# Nanobody substitutions against a DUF493 domain-containing protein

The target is a DUF493 domain-containing protein, or possibly a single domain of it. The site considered here spans several strands, their neighbouring loops and part of a helix near the N-terminus.

Target sequence: MTDKSDAFYKKLKSQLADTALWPTEYLYKFIIPADEDKVKEIHTIFNDMGAVINTKASSKGTYSSVSVNVKMKNPDAVIAKYKEVGEKIEGVISL

The starting binder is a 123-residue nanobody (VHH): DVQLVESGGGLVQPGGSLRLSCAASGFTFSEYVMSWFRQAPGKEREFIGAISQGGDVTYYADSEKGRFTISRDNSKNTLYLQMNSLRPEDTAVYYCAALTSTIFDDVGEYAYWGQGTLVTVSS

Structure prediction before any mutation:
């Protein structure tokens, strides 16, 4: 479940629209529980988008940091992916 | 400028409880993952746990799970650590920190730290 509100996403959309020309590269950063299925789900969510996905385990191995660098069409598309990740991946923290 | 100020430390008997607070200013508190660390004399700073921006997701070091609870109140810009069933080995300076990178159990991933509050657990 995502812990980000509709108000947060409304503010983010405005900031993205004001600070970039679209389409542009966007960097997502996620923290997830250490779980191969959750990592695979992130790959599925960003499938066929030309995304560069890097995964780094925490020093104790209890969670993973996942970065996704991907060209995004517009601010709404950026937000839609945040929402999709939050819906599909339990325990995710979006940075 | 960023400030994190811990409070609530003190002397407590084994088996006792203590609640620490961390008051934040100088940044948008609700946008940061927040963490607690501690450092016993002569030891490295040790990760206790982290809490997501909205407070819905927590991670704890394995040894502390079940005894300590992290919470936050974004309306008061305050982070909390509830410590129960305290033991002498919990004696340490306790620090709050704001995550500025991606690996929250690594001290090197934090640029913003409080000055700490001392907790002494002794009979």
């Amino acid at each position: 479940m995502t812990d980000k509100s509709d108000a947060f996403y409304k503010k983010l959309k405005s900031q993205l629209a004001d600070t970039a020309l679209w389409p542009t590269e966007y960097l997502y950063k996620f923290i997830i529980p250490a779980d191969e299925d959750k990592v695979k789900e992130i790959h599925t969510i960003f499938n066929d988008m030309g995304a560069v996905i890097n995964t780094k385990a925490s020093s104790k191995g209890t969670y993973s940091s996942v970065s996704v660098n991907v060209k995004m069409k517009n601010p709404d598309a950026v937000i839609a992916k945040y929402k999709e990740v939050g819906e599909k991946i339990e325990g995710v923290i979006s940075l | 400028d960023v400030q994190l100020v811990e409070s609530g430390g003190g002397l407590v008997q084994p088996g006792g409880s203590l609640r620490l607070s961390c008051a934040a200013s100088g940044f948008t508190f609700s946008e940061y993952v927040m963490s607690w660390f501690r450092q016993a004399p002569g030891k490295e700073r040790e990760f206790i746990g982290a809490i997501s921006q909205g407070g819905d997701v927590t991670y704890y070091a394995d040894s502390e799970k079940g005894r300590f609870t992290i919470s936050r109140d974004n309306s008061k810009n305050t982070l909390y650590l509830q410590m129960n069933s305290l033991r002498p080995e919990d004696t340490a300076v306790y620090y709050c920190a704001a995550l500025t990178s991606t690996i929250f159990d690594d001290v090197g991933e934090y640029a913003y730290w409080g000055q700490g509050t001392l907790v002494t657990v002794s009979s």

Numbering runs sequentially along each chain and follows no antibody scheme. All structures here are modelled, so every effect on binding is a prediction rather than a measurement. Each candidate carries substitutions in the binder's recognition loops (CDR1, CDR2 and CDR3) and is compared with the parent, meaning the best design so far.

## Asp56 to Leu and Ile103 to Thr

Would Asp56 to Leu with Ile103 to Thr be a step backward for this binder? Yes, predicted binding worsens. CDR2 trades a negative charge for a hydrophobic side chain, while CDR3 trades a hydrophobic one for a smaller, polar one. Neither the starting design nor the candidate has a reliable placement on the target, so contacts cannot explain the loss. The starting design remains the parent.

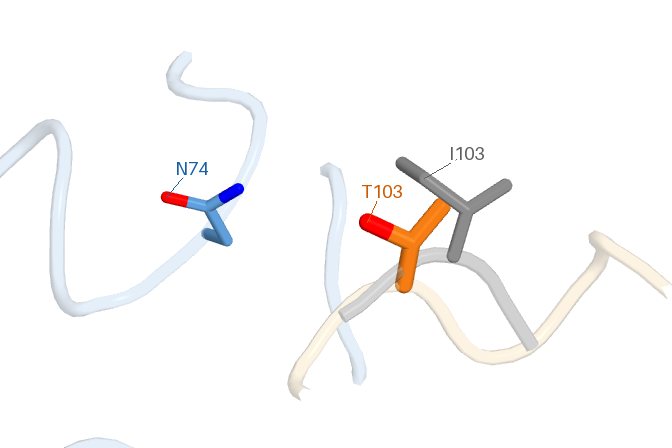
Ile103 to Thr near target Asn74, with the parent overlaid on the candidate's pose, the old side chain gray, the new one orange and the target blue. In every panel, a dashed line is a polar contact in that particular model; the description keeps to bonds found in a majority of the models.

## Ser52 to Tyr and Leu99 to Ile

Does Ser52 to Tyr with Leu99 to Ile favour or disfavour binding? The pair is predicted to disfavour it and is dropped. Tyrosine puts a bulky ring in place of a small CDR2 side chain, and isoleucine moves a branch closer to the CDR3 backbone. Either could cause crowding, but the binding geometry is too uncertain to tell.

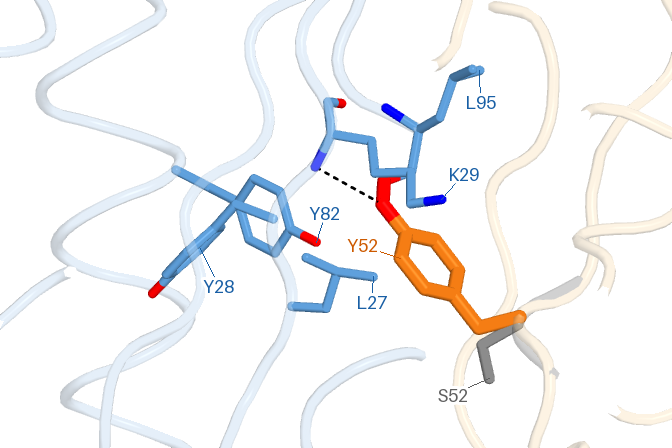
Ser52 to Tyr, with the parent overlaid on the candidate's pose, beside target Leu27, Tyr28, Lys29, Tyr82 and Leu95.

## Val57 to Asn

How would binding shift if the binder took on Val57 to Asn? It is expected to weaken, so valine stays. This CDR2 position goes from a hydrocarbon to an amide, which is costly to bury without hydrogen-bond partners. A preference for a nonpolar residue is a reasonable inference, though neither design offers dependable contacts.

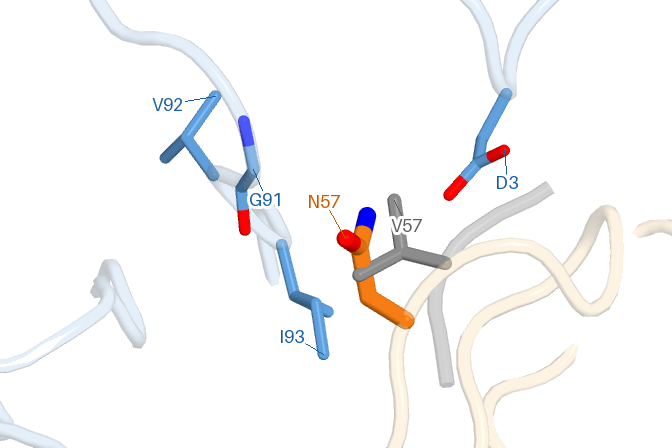
Val57 to Asn with target Asp3, Gly91, Val92 and Ile93.

## Val57 to Ile and Leu99 to Asp

Can a candidate with Val57 to Ile and Leu99 to Asp out-bind the parent? No, it is predicted to fall short. CDR2 gains just one carbon, whereas CDR3 swaps a hydrophobic side chain for a charge. The latter is the harsher change, but with no settled pose and neither substitution tested alone, the blame cannot be assigned.

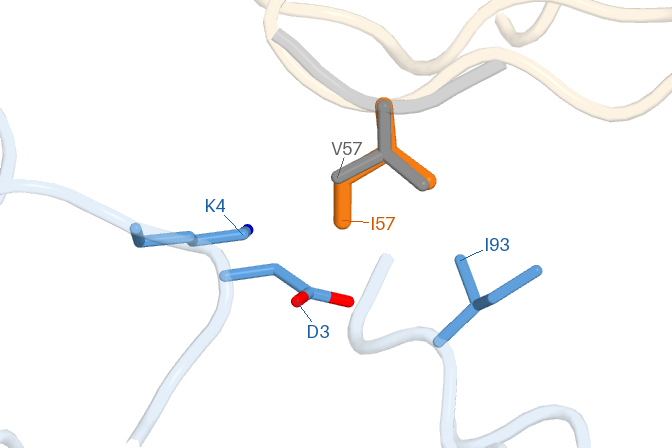
Val57 to Ile near target Asp3, Lys4 and Ile93, with the parent superposed on the candidate.

## Asp56 to Arg

Does Asp56 to Arg improve recognition of the target? No, modelled recognition worsens. A short acidic side chain in CDR2 becomes a long basic one. Either the reversed charge or the added length may matter, and the uncertain placement of both binders leaves the cause open.

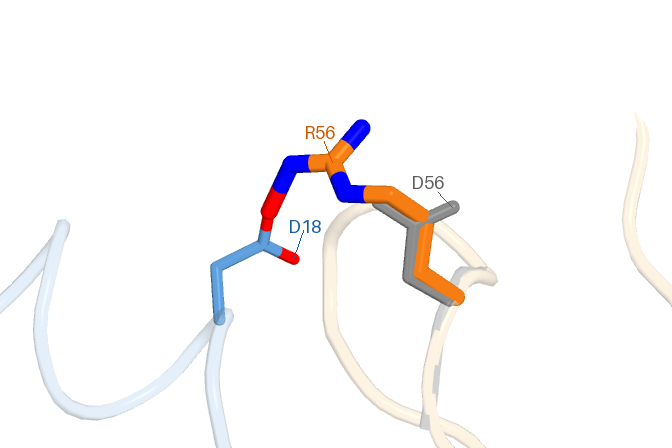
Asp56 to Arg beside target Asp18, with the parent superposed on the candidate.

## Tyr59 to Asn

Would Tyr59 to Asn set this binder back? Yes, computed binding worsens, and tyrosine is kept. Asparagine can still form hydrogen bonds from CDR2, but it lacks the reach and broad face of the ring. Those features may be useful here, although neither model firmly identifies a partner for them.

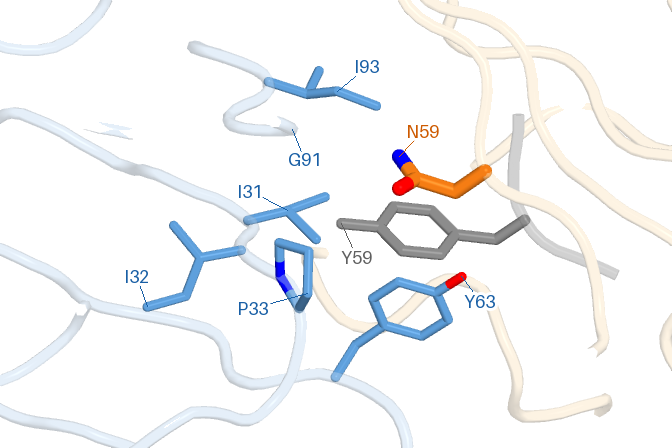
Tyr59 to Asn among target Ile31, Ile32, Pro33, Tyr63, Gly91 and Ile93.

## Val33 to Tyr and Leu99 to Asp

Is binding favoured or disfavoured by Val33 to Tyr with Leu99 to Asp? It is disfavoured in the prediction. CDR1 gains bulk as CDR3 gains a charge. Aspartate at 99 has now lost alongside two different substitutions, which hints that it suits the position poorly, but there are no trustworthy contacts to confirm this.

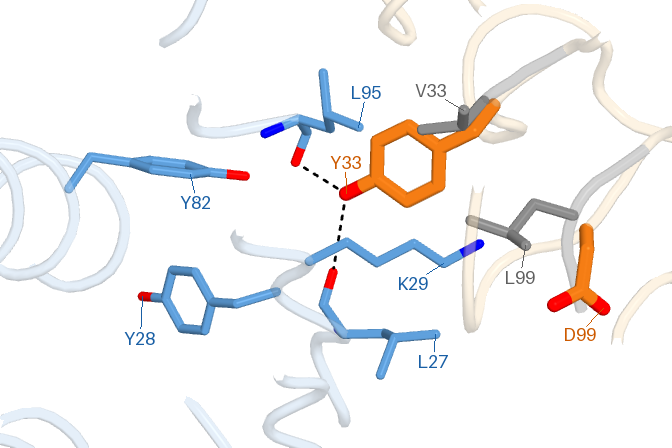
Val33 to Tyr and Leu99 to Asp near target Leu27, Tyr28, Lys29, Tyr82 and Leu95, with the parent overlaid on the candidate.

## Phe104 to Ile and Asp105 to Tyr

What would happen to binding with Phe104 to Ile and Asp105 to Tyr? It is predicted to weaken. Together they move an aromatic ring one place along CDR3 and remove a negative charge. How this loop meets the target is unresolved both before and after, and the parent stands.

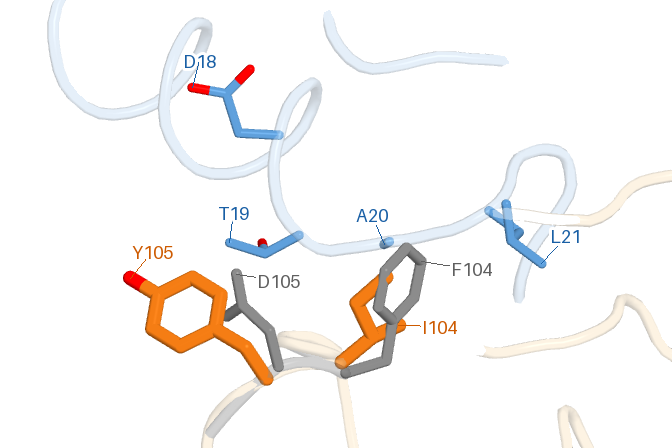
Phe104 to Ile and Asp105 to Tyr near target Asp18, Thr19, Ala20 and Leu21, with the parent overlaid on the candidate.

## Gln53 to Arg and Thr102 to Ala

Can the candidate bearing Gln53 to Arg and Thr102 to Ala bind better than the parent? No, its computed binding falls short. Arginine adds positive charge to CDR2, and alanine strips a hydroxyl and a methyl group from CDR3. Both alter the options for hydrogen bonding, but the models are too uncertain to show a particular bond being lost.

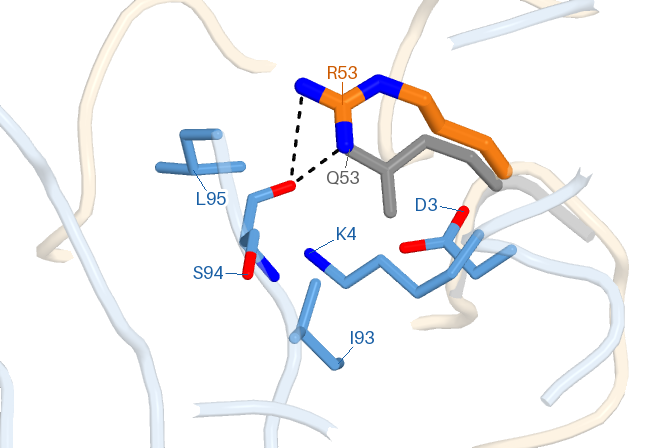
Gln53 to Arg with target Asp3, Lys4, Ile93, Ser94 and Leu95.

## Gln53 to Glu

Does Gln53 to Glu confer better recognition? No, recognition is predicted to worsen. Glutamate keeps the shape of this CDR2 side chain but adds a charge and gives up a hydrogen-bond donor. A preference for the neutral amide would fit both this result and the arginine candidate, though no reliable pose backs that inference.

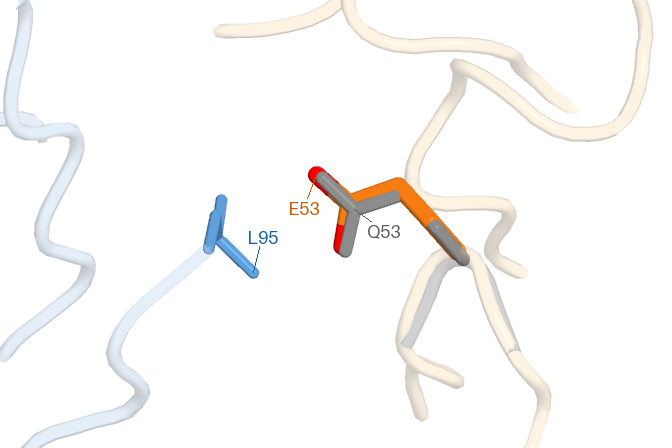
Gln53 to Glu beside target Leu95, with the parent superposed on the candidate.

## Leu99 to Phe and Thr102 to Ala

Would Leu99 to Phe with Thr102 to Ala be a step backward? Yes, binding is expected to worsen. One CDR3 side chain grows into a rigid ring while another shrinks. Both candidates carrying Ala102 have lost, but each has a second substitution and neither docks convincingly, so the value of threonine is only suggested.

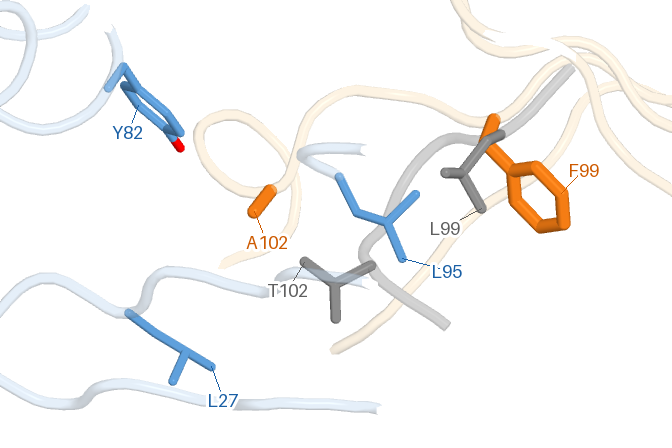
Leu99 to Phe and Thr102 to Ala near target Leu27, Tyr82 and Leu95, with the parent overlaid on the candidate.

## Tyr59 to Phe and Asp105 to Tyr

Does Tyr59 to Phe with Asp105 to Tyr help or hinder binding? The prediction is that it hinders. The CDR2 ring loses only its hydroxyl, while a small CDR3 acid becomes a large aromatic. Either original polar group could matter, and there is no well-defined interface to help distinguish them.

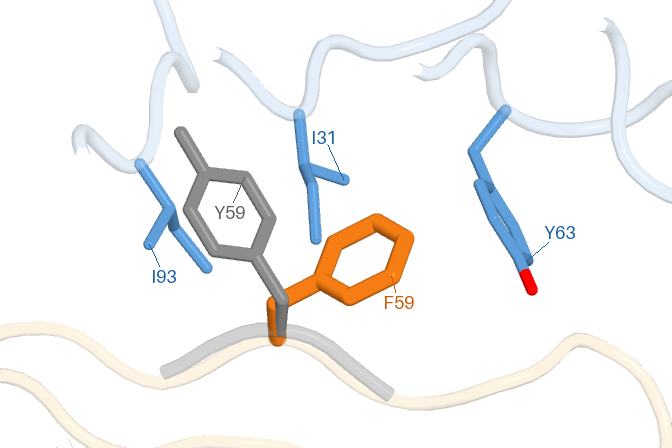
Tyr59 to Phe near target Ile31, Tyr63 and Ile93, with the parent superposed on the candidate.

## Asp56 to Leu and Tyr59 to Arg

How would binding respond to Asp56 to Leu with Tyr59 to Arg? Modelled binding weakens, leaving the starting design as the parent. CDR2 becomes more positive and loses an aromatic ring. The result agrees with earlier losses involving these positions, though again no dependable contacts account for it.

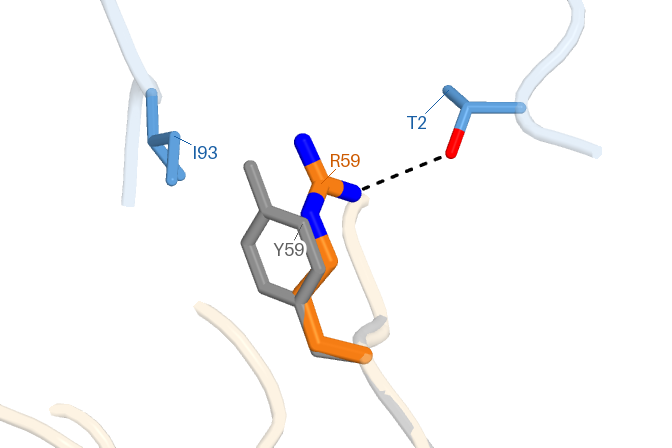
Tyr59 to Arg near target Thr2 and Ile93, with the parent superposed on the candidate.

## Ser30 to Asp and Gly54 to Ile

Can a candidate with Ser30 to Asp and Gly54 to Ile out-bind the parent? Yes, it is predicted to, and it becomes the new parent. Where the starting design has no clear placement, this candidate has an interface that can be read. Ile54 in CDR2 grazes target Lys4 and Ser5, while Asp30 in CDR1 makes no consistent contact.

Isoleucine supplies a side chain that glycine lacks, and it may help by reaching toward the target's helix or by restricting the loop. Such light contact explains little, however, and neither substitution can be credited alone.

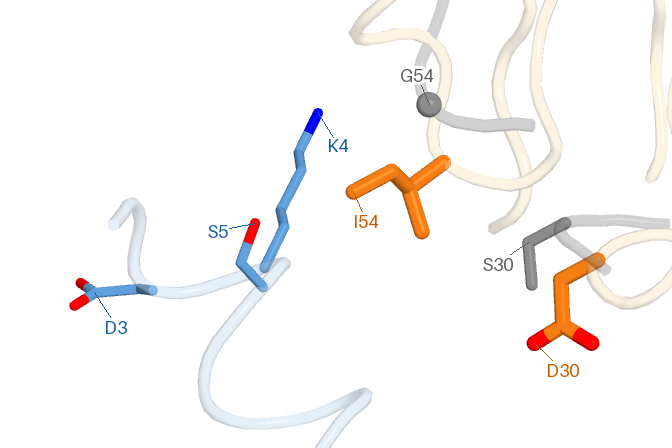
Ser30 to Asp and Gly54 to Ile with target Asp3, Lys4 and Ser5.

## Asp106 to Asn and Glu109 to Tyr

Does Asp106 to Asn with Glu109 to Tyr improve recognition? No, predicted recognition becomes far worse, and both acids are kept. In the parent's CDR3, Asp106 brushes target Ser59 and Glu109 just reaches target Lys56. With the substitutions, the binder no longer has a reliable placement.

The loss is large for such marginal contacts. Removing two negative charges may reduce attraction to a target region bearing Lys56 and Lys60, or the new side chains may reshape the loop.

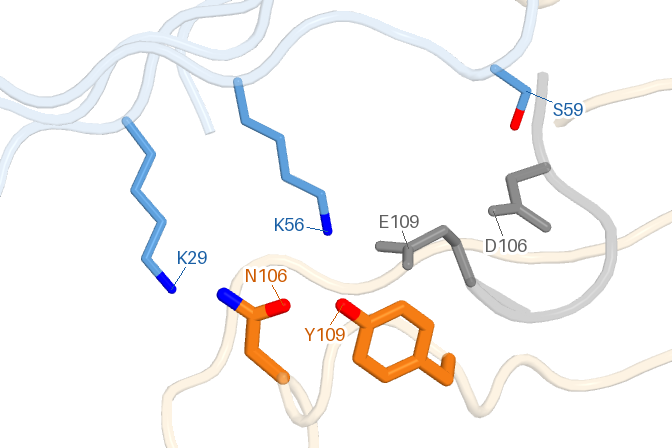
Asp106 to Asn and Glu109 to Tyr near target Lys29, Lys56 and Ser59, with the candidate overlaid on the parent's pose.

## Ser101 to Gly

Would Ser101 to Gly be a step backward? No, it is a predicted step forward, and this candidate becomes the parent. Position 101 in CDR3 only skims target Leu95, both before and after. The gains appear elsewhere: binder Asp30 forms a salt bridge with target Lys11, and binder Ile54 now rests against target Lys4 and Ser5.

Glycine allows backbone angles that are unfavourable for other residues, so it may let CDR3 adjust and the other loops settle closer to the helix.

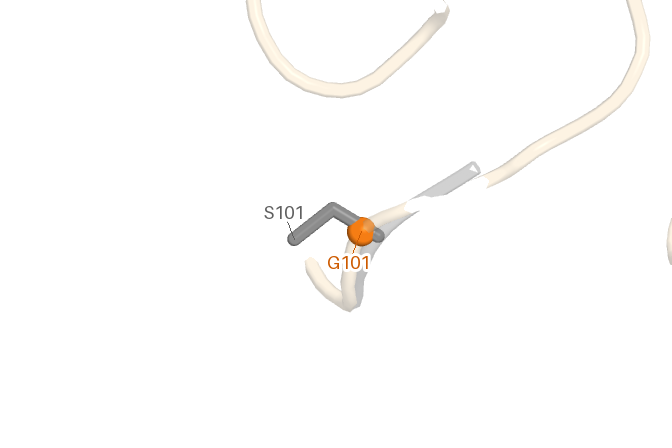
Ser101 to Gly, with no target residue near enough to be drawn.

## Ile54 to Trp and Phe104 to Val

Does Ile54 to Trp with Phe104 to Val favour or disfavour binding? It strongly favours predicted binding, and both substitutions are kept. In CDR2, Ile54 lies against target Lys4, Ser5 and Phe8, whereas Trp54 concentrates on Phe8, pairing two aromatic side chains. In CDR3, Val104 keeps the contacts that phenylalanine makes with target Ile31 and Tyr63 but gives up Ile93.

Elsewhere, binder framework residue Phe47 now meets target Tyr63, and binder Tyr59 both presses against target Ile31 and hydrogen-bonds to its backbone. The salt bridge from Asp30 to target Lys11 disappears. The smaller valine may let the binder sit closer to the strands while tryptophan holds the helix, but their contributions cannot be separated.

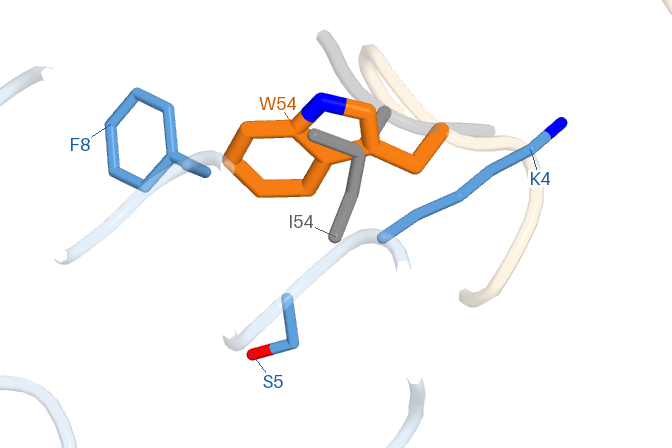
Ile54 to Trp with target Lys4, Ser5 and Phe8.

## What this target wants from a binder

The best design overall carries Ser30 to Asp, Gly54 to Trp, Ser101 to Gly and Phe104 to Val. Its predicted binding is far better than that of the starting design, and its interface is modelled with confidence.

Final sequence: DVQLVESGGGLVQPGGSLRLSCAASGFTFDEYVMSWFRQAPGKEREFIGAISQWGDVTYYADSEKGRFTISRDNSKNTLYLQMNSLRPEDTAVYYCAALTGTIVDDVGEYAYWGQGTLVTVSS

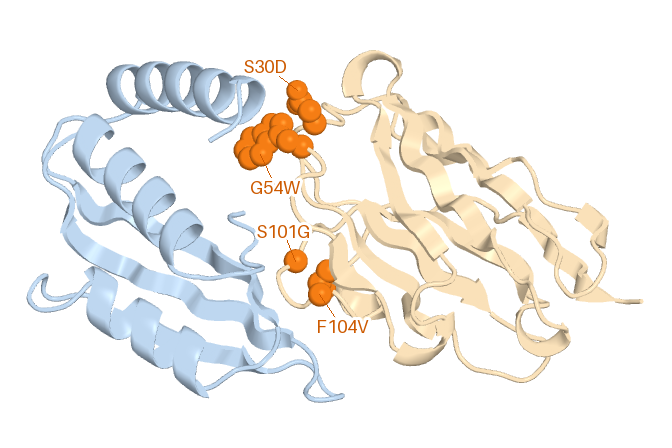
The whole final complex, with the target pale blue, the binder pale orange and the side chains that differ from the start as orange spheres.

The predictions favour a binder that covers the target's Ile31, Tyr63, Ile93 and Leu95 with nonpolar surface and adds hydrogen bonds around them. In CDR2, Tyr59 does both jobs, lying against target Ile31, Pro33, Tyr63 and Ile93 and bonding to the backbone of Ile31 and Gly91. Small Ser52 and nonpolar Val57 also meet target Ile93, neutral Gln53 bonds to the backbone of target Ser94, and aromatic Trp54 covers target Phe8. From the framework, Phe47 adds a ring against target Tyr63.

In CDR3, the predictions favour aliphatic side chains: Leu99 against target Leu95, Ile103 against target Lys56 and Ser58, and a compact Val104 against target Ile31 and Tyr63. Short polar residues complete the fit, with Thr102 bonding to target Ser65 and Asp105 to target Ser58. Glycine is preferred to serine at 101, apparently for indirect reasons, and the best design does without a salt bridge from Asp30.

The predictions disfavour asparagine at binder positions 57 and 59, glutamate at 53, arginine at 56, and especially Asn106 combined with Tyr109. Replacements at 33, 52, 99, 102, 103 and 105 lose only in pairs and on a parent with no reliable pose, so they are weaker warnings.